# Reshaping an antibody Fv against a HemS/ChuX protein

Our target is a haemin-degrading HemS/ChuX domain-containing protein from Enterobacteriaceae.

Target sequence: MTDVHQFFGLLRKYQLSRQQAFRLVSDDLACRVDRHALPSLLETVRGEGNEIMIFVGNRGCVQIFTGALEKLAPMRGWLNIFNTTFTLHLREESVDEVWVTRKPTSDGHVTSVELFAKDGTQIAQLYGQRSGAPSRRNGASSRPPDP

Starting Fv, with VH and VL each numbered sequentially: VH: QVQLQESGAELVRPGASVKLSCKASGYTSPYNYMNWVKQRPGQGLEWIGNIDVNDGEINYNQKFKDKATLTVDKSSNTAYIQLSSPTSEDSAVYYCTRDDGEVTYWGQGTTLTVSA VL: DIQLTQSPALMSASPGEKVTMTCSASSSIYVVYWYQQKPRSSPKPWIYLTNDLASGVPARFSGSGSGTSYSLTISSMEAEDAATYYCQQGYTYPDTFGGGTKLELK

In silico complex, binder last:
């Protein structure tokens, strides 16, 4: 398990935010995307039935969802996910930067979508499935990455 | 369940400003937009705008921006629409609506009649 | 603004007939909402999120579609289904409604 430790090590060694580190690595490891493309990215995940993990948290807690997306409904400036036992309301205006990352693991790569507010606060992280082969960007997940 | 109770029917003369109300109850979602919709007799539905009952953010349909003023009283969970300088074209049923992110709930409608 | 065009504007059907009406969007949307309105009544939620039936809506109703093309289907017409049906989008401001399909009992 090297990806998370290597990334945190980079952050500590150079006193970098996650966004600063993303800007320094090559585009095949971290790529900024147009924040207005986020509904399309998520619709692809939903339409293909890919399982993902969604992390929403703060200094005191993290809420984790694992599964495929059932309904995606962007509406009135909100991007909404309606699953049977999980609901997420994401205010699109609050999202400043969207990064797609490929993080190496011992078995291949984990693709993530990371959302940041204008002040650098991390809003959410979405993780695709870990695999023994490169996973697709914005990919599926049936297992979480190591924290 | 969500209940939307609108104010009673109004008959006004042209130019006499009017304010309609919509009181919500049973609503627990943090997704908190109250919408207003106009329907003239025998006509379809027009979205006027909405207001976030939590922070007061307003979105107007451009067509109604100079006609309607949306406000909210969070303490009573009541939204208002004020129509300035009404004309006969403002005679309609005005609905308030609110959704929980999935289903949209409708008030019973308030009939406004503007007569010369 | 996203315009919703409902077709047909007026239709009739005999009891037992299959009814299909459409809602076309001027640009791609993600979901559509359907409402049933009878005279002297407010619109009632009928189908939400494209294909989910609102509470109390009979199973003979269904919704489908994606992108710019959506439909409401009644598998077997009943007299109580005579009403005007409206579609709505809330994807972009301003919210818009279709012009309605008036369904009459033959």

Every structure and binding effect we discuss is computed rather than measured.

## 1. VL position 49

Let's begin with L to F at VL position 49, in CDR-L2. The leucine rests against target K71 and F82 and hydrogen-bonds to K71 through the backbone. Predicted binding is much weaker, so the starting Fv remains our working design. The variant has no reliable binding pose; perhaps the rigid ring is too bulky here.

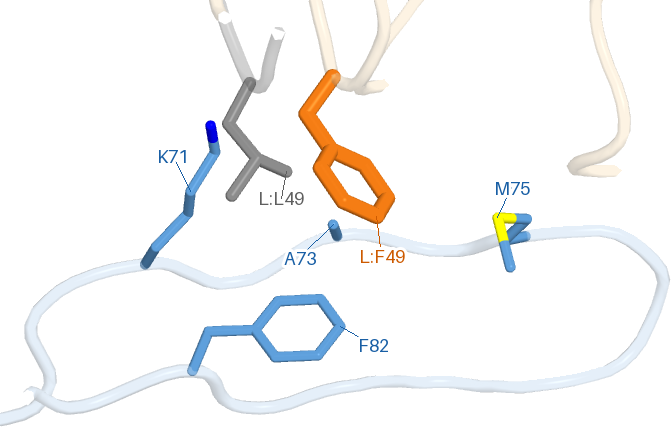
L to F at VL position 49 near target K71 and F82, with the old side chain gray, the new one orange and target residues blue. Here and below, any dashes link polar atoms that lie close in one sampled model; the text follows the consensus of the predictions, so the two can differ.

## 2. VH position 50

Next comes N to R at VH position 50, in CDR-H2, where asparagine only grazes target R76. Predicted binding hardly moves, and we keep asparagine. The arginine packs against R76 and hydrogen-bonds to its backbone, but the neighbouring positive charges may cancel that benefit.

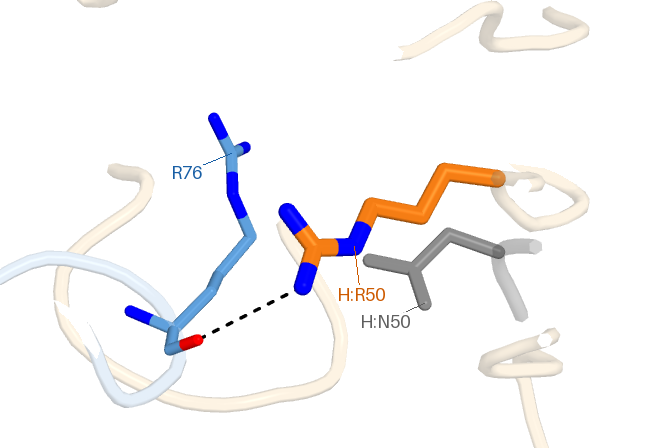
N to R at VH position 50, beside target R76.

## 3. VL position 93

Now try Y to R at VL position 93, a CDR-L3 tyrosine lying against target R76. The result is far weaker predicted binding, and tyrosine stays. No pose is trustworthy, but replacing an arginine's aromatic partner with another positive charge plausibly introduces repulsion.

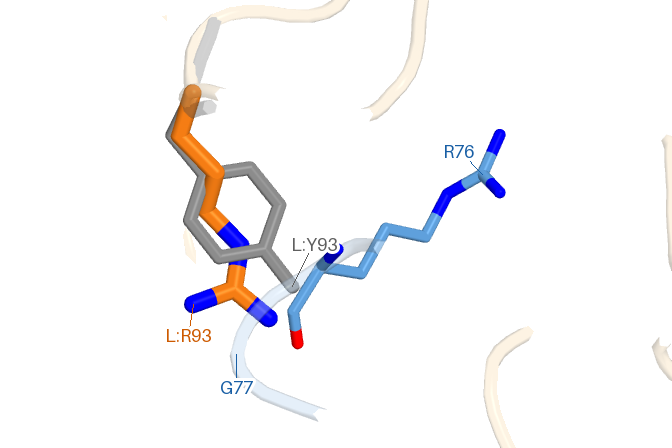
Y to R at VL position 93, overlaid on the earlier pose beside target R76 and G77.

## 4. VH position 33 and VL position 91

Here we pair Y to Q at VH position 33, in CDR-H1, with Y to I at VL position 91, in CDR-L3. The first tyrosine hydrogen-bonds to target W78; the second covers target P74. Predicted binding becomes much weaker, and we keep both tyrosines. With paired swaps and an uncertain pose, we cannot say which loss matters more.

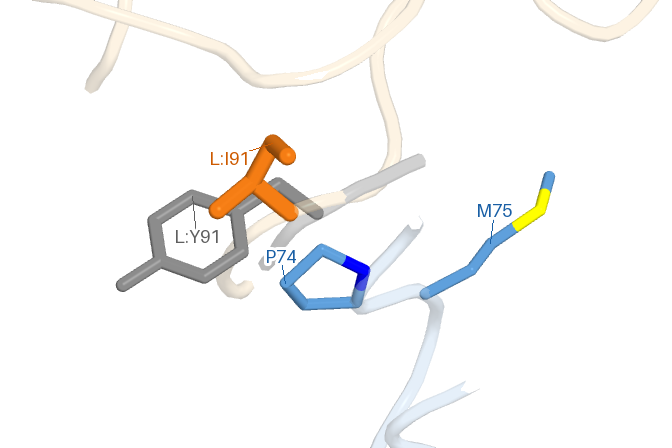
Y to I at VL position 91, near target P74 and M75.

## 5. VL position 91

Consider Y to D at VL position 91 alone, again removing the ring from target P74. This variant is predicted to bind more weakly, so we discard it. Its pose is also uncertain. Aromatic rings stack well on proline, and a small, charged aspartate is probably a poor substitute.

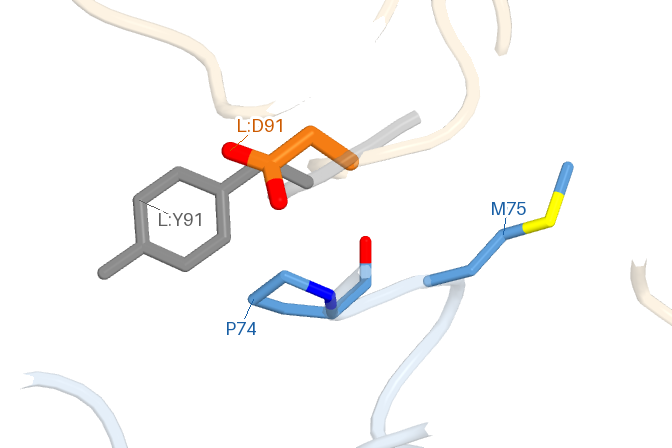
Y to D at VL position 91, near target P74 and M75.

## 6. VL position 90

Next door, we swap G to I at VL position 90, whose backbone hydrogen-bonds to that of target R76. Predicted binding is stronger, giving us a new working design. Isoleucine nestles against target M75 and R76, apparently filling space that glycine leaves empty, although VL Y30 loses touch with target P39.

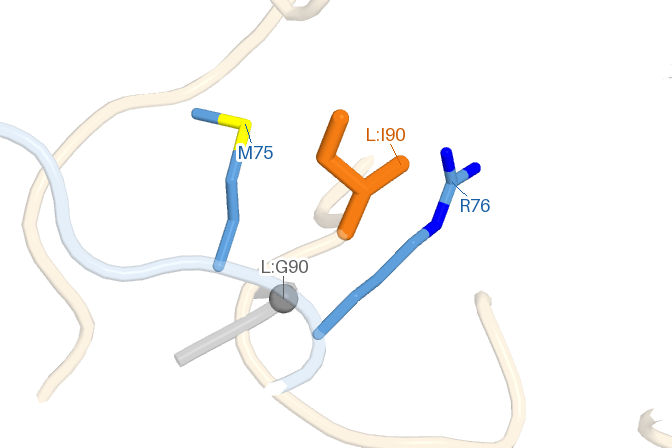
G to I at VL position 90, beside target M75 and R76.

## 7. VH positions 29, 99 and 102

This variant combines S to D at VH position 29, in CDR-H1, with D to E at position 99 and E to P at position 102, both in CDR-H3. The serine has no lasting target contact, the aspartate salt-bridges target R76, and the glutamate leans on target F82.

Together they give stronger predicted binding, and all enter the working design. VH D29 packs against and hydrogen-bonds to target H89, VH E99 preserves the salt bridge, and VH P102 offers F82 a nonpolar ring. Any of these could contribute.

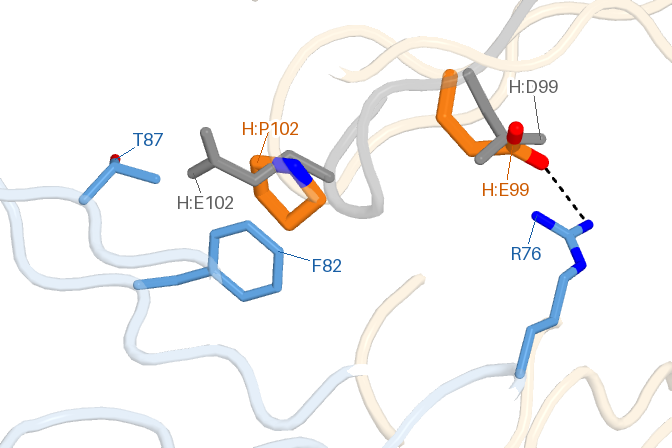
E to P at VH position 102 and D to E at VH position 99, with target R76, F82 and T87.

## 8. VL position 52

What about D to T at VL position 52, which forms a salt bridge from CDR-L2 to target K71? Predicted binding is about the same, so aspartate stays. Threonine hydrogen-bonds to K71, while VL N51 stops doing so. A neutral polar partner seems sufficient here.

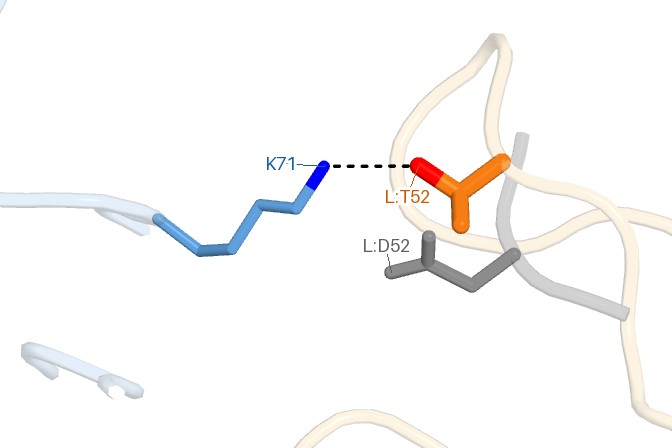
D to T at VL position 52, beside target K71.

## 9. VL position 90

We return with I to T at VL position 90. Isoleucine packs against target M75 and R76 and, in the current model, makes the backbone hydrogen bond to R76. We see little change in predicted binding and retain isoleucine. Threonine keeps those contacts while others shift, suggesting that a compact, branched side chain serves even when partly polar.

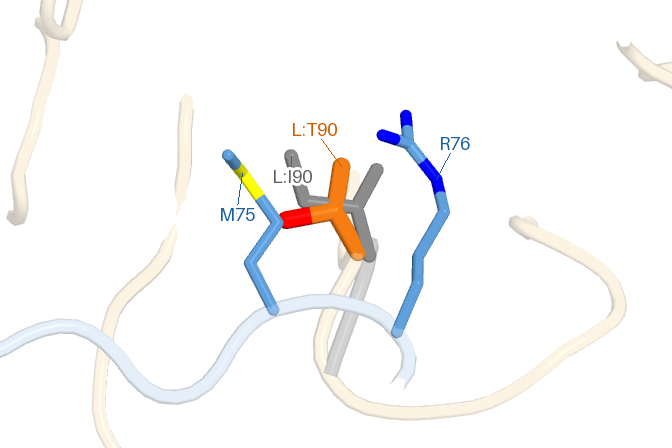
I to T at VL position 90, beside target M75 and R76.

## 10. VH position 35 and VL positions 30 and 90

Now combine N to K at VH position 35, Y to V at VL position 30, and I to E at VL position 90. The CDR-H1 asparagine hydrogen-bonds to target R76, the CDR-L1 tyrosine touches target P74, and the isoleucine sits against target M75 and R76.

Predicted binding comes out weaker, and none is kept. Valine still reaches P74 and glutamate salt-bridges R76, but the packing at VL position 90 disappears and lysine brings positive charge near R76. Either could outweigh the new bridge.

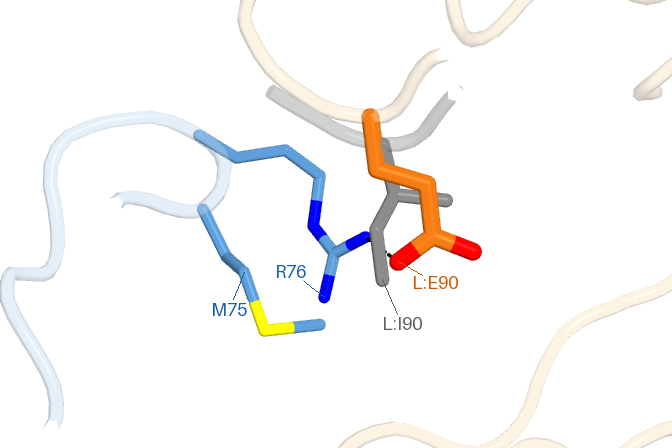
I to E at VL position 90, beside target M75 and R76.

## 11. VL position 31

In CDR-L1, take V to Y at VL position 31, where valine touches target A73. The swap makes predicted binding stronger and joins the working design. Tyrosine spans target A73 and P74 and hydrogen-bonds to the P74 backbone. That longer reach along the strand probably explains the gain.

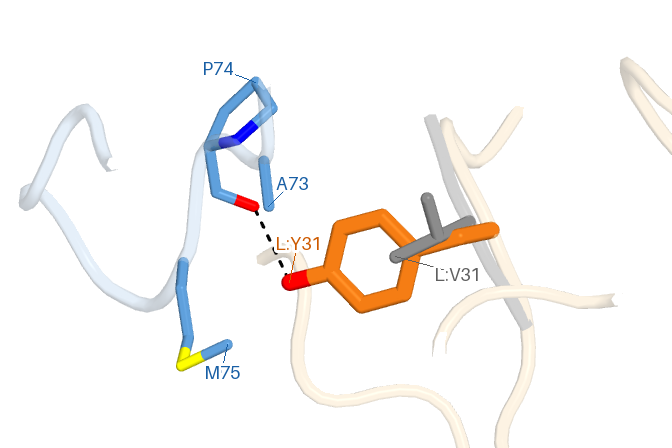
V to Y at VL position 31, along target A73, P74 and M75.

## 12. VH positions 31 and 102 and VL position 93

Here are Y to K at VH position 31, P to G at VH position 102, and Y to E at VL position 93. The CDR-H1 tyrosine hydrogen-bonds to target R76 and packs against target W78 and H89. The proline meets target F82, and the VL tyrosine meets R76.

Predicted binding is essentially level, so we keep none. Lysine lies along target M75, R76 and W78 and hydrogen-bonds to N80, while glutamate salt-bridges R76. Glycine scarcely reaches F82, and VH Y33 loses its hydrogen bond to W78. Gains and losses may balance.

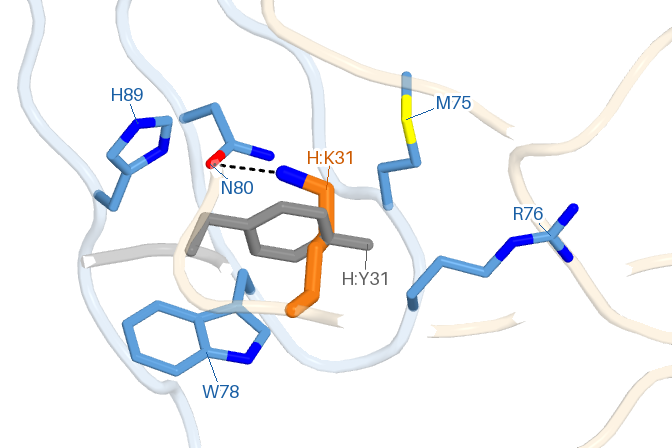
Y to K at VH position 31, among target M75, R76, W78, N80 and H89.

## 13. VL position 51

Take N to Y at VL position 51, another CDR-L2 residue hydrogen-bonded to target K71. Little happens to predicted binding, and asparagine remains. Tyrosine finds no stable target contact, so this hydrogen bond appears dispensable.

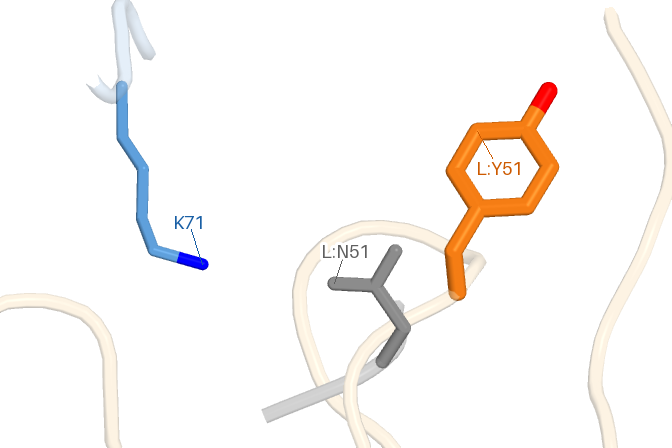
N to Y at VL position 51, near target K71.

## 14. VH positions 29 and 99 and VL position 91

We combine D to Q at VH position 29, E to H at VH position 99, and Y to G at VL position 91. The aspartate engages target H89, the glutamate salt-bridges target R76, and the tyrosine covers target P74 while bonding backbone to backbone with R76.

Weaker predicted binding follows, and the working design stands. Glutamine and glycine only brush their partners, and histidine trades the salt bridge for packing on target M75. These losses may add up, but we cannot separate them.

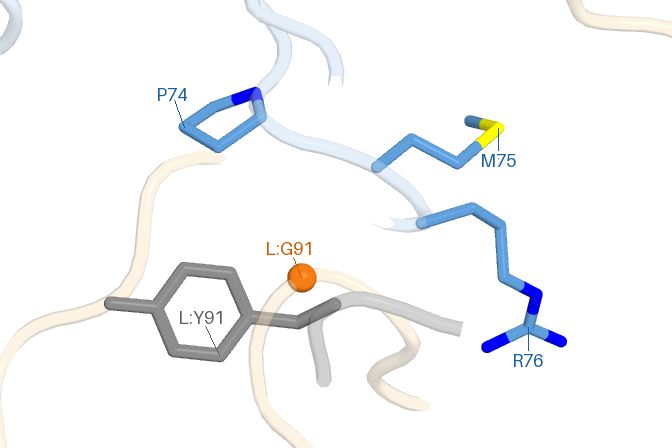
Y to G at VL position 91, near target P74, M75 and R76.

## 15. VH position 31 and VL position 49

Now pair Y to V at VH position 31 with L to N at VL position 49. The tyrosine contacts target R76, W78 and H89; the leucine rests on target K71. Predicted binding is weaker, so both swaps are dropped. Valine keeps W78 and H89 but loses the R76 hydrogen bond, and asparagine only skims target K71 and A73. Reduced nonpolar surface at either position could be responsible.

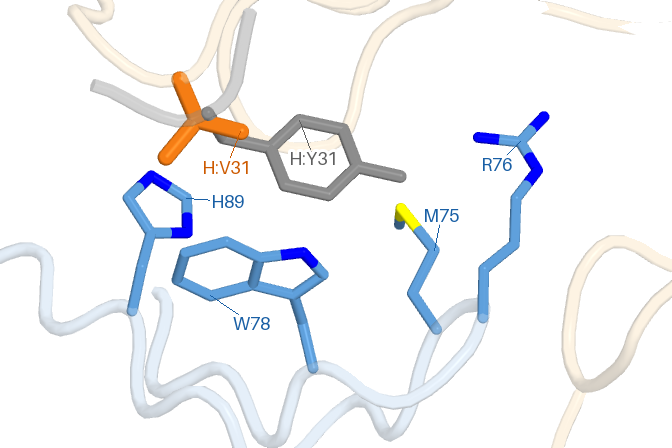
Y to V at VH position 31, among target M75, R76, W78 and H89.

## 16. VH positions 31 and 52

Consider Y to L at VH position 31, with the same tyrosine contacts at stake, plus D to E at VH position 52, a CDR-H2 aspartate salt-bridged to target R91. This pair is predicted to bind more strongly and becomes the working design.

Leucine packs against target W78 and H89 without the R76 hydrogen bond. VH E52 makes no persistent contact, while VH E57 takes over the bridge to R91. The contacts do not clearly explain the gain, and neither swap is tested alone.

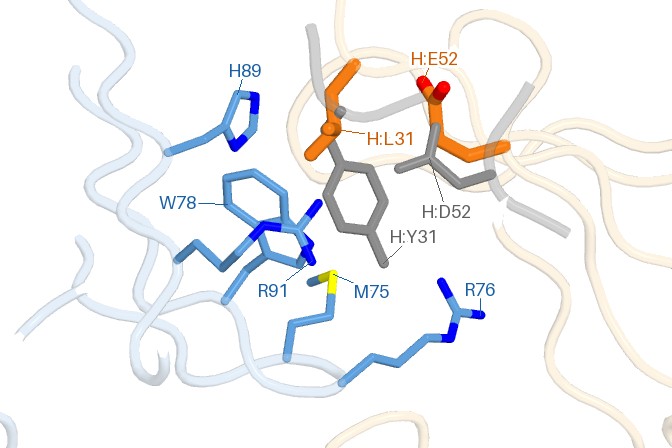
Y to L at VH position 31 and D to E at VH position 52, with target W78, H89 and R91.

## What this target wants

Variant 16 is our best design, with a confidently modelled interface and much stronger predicted binding than the start.

Final Fv: VH: QVQLQESGAELVRPGASVKLSCKASGYTDPLNYMNWVKQRPGQGLEWIGNIEVNDGEINYNQKFKDKATLTVDKSSNTAYIQLSSPTSEDSAVYYCTREDGPVTYWGQGTTLTVSA VL: DIQLTQSPALMSASPGEKVTMTCSASSSIYYVYWYQQKPRSSPKPWIYLTNDLASGVPARFSGSGSGTSYSLTISSMEAEDAATYYCQQIYTYPDTFGGGTKLELK

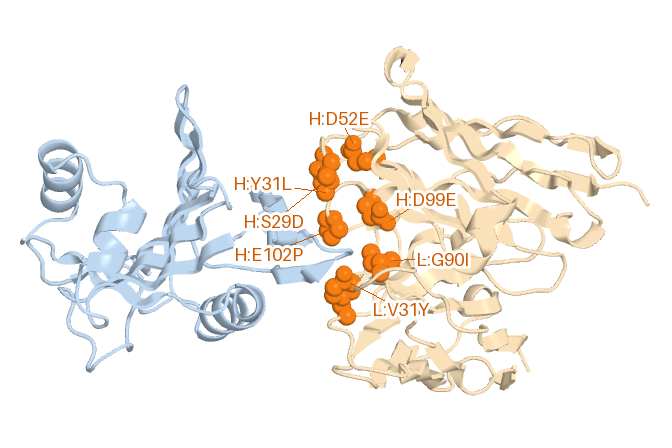
The final complex, with the target pale blue, the binder pale orange and side chains that differ from the start as orange spheres.

The predictions favor covering the target stretch from A73 to R76, with tyrosines at VL positions 31 and 91 and a compact, branched residue at VL position 90. Target R76 is the hub, surrounded by acidic VH E99 and VL D95, polar VH N35 and aromatic VL Y93.

Around that core, the favored arrangement puts VH L31 and Y33 on target W78, VH D29 at target H89, VH P102 on target F82, and an acid near target R91, although the evidence here comes from combined swaps. Beside target K71, leucine is preferred at VL position 49, while VL positions 51 and 52 are more forgiving.

Finally, the predictions argue against phenylalanine at VL position 49, against removing the ring at VL position 91, and against adding positive charge beside target R76, especially at VL position 93.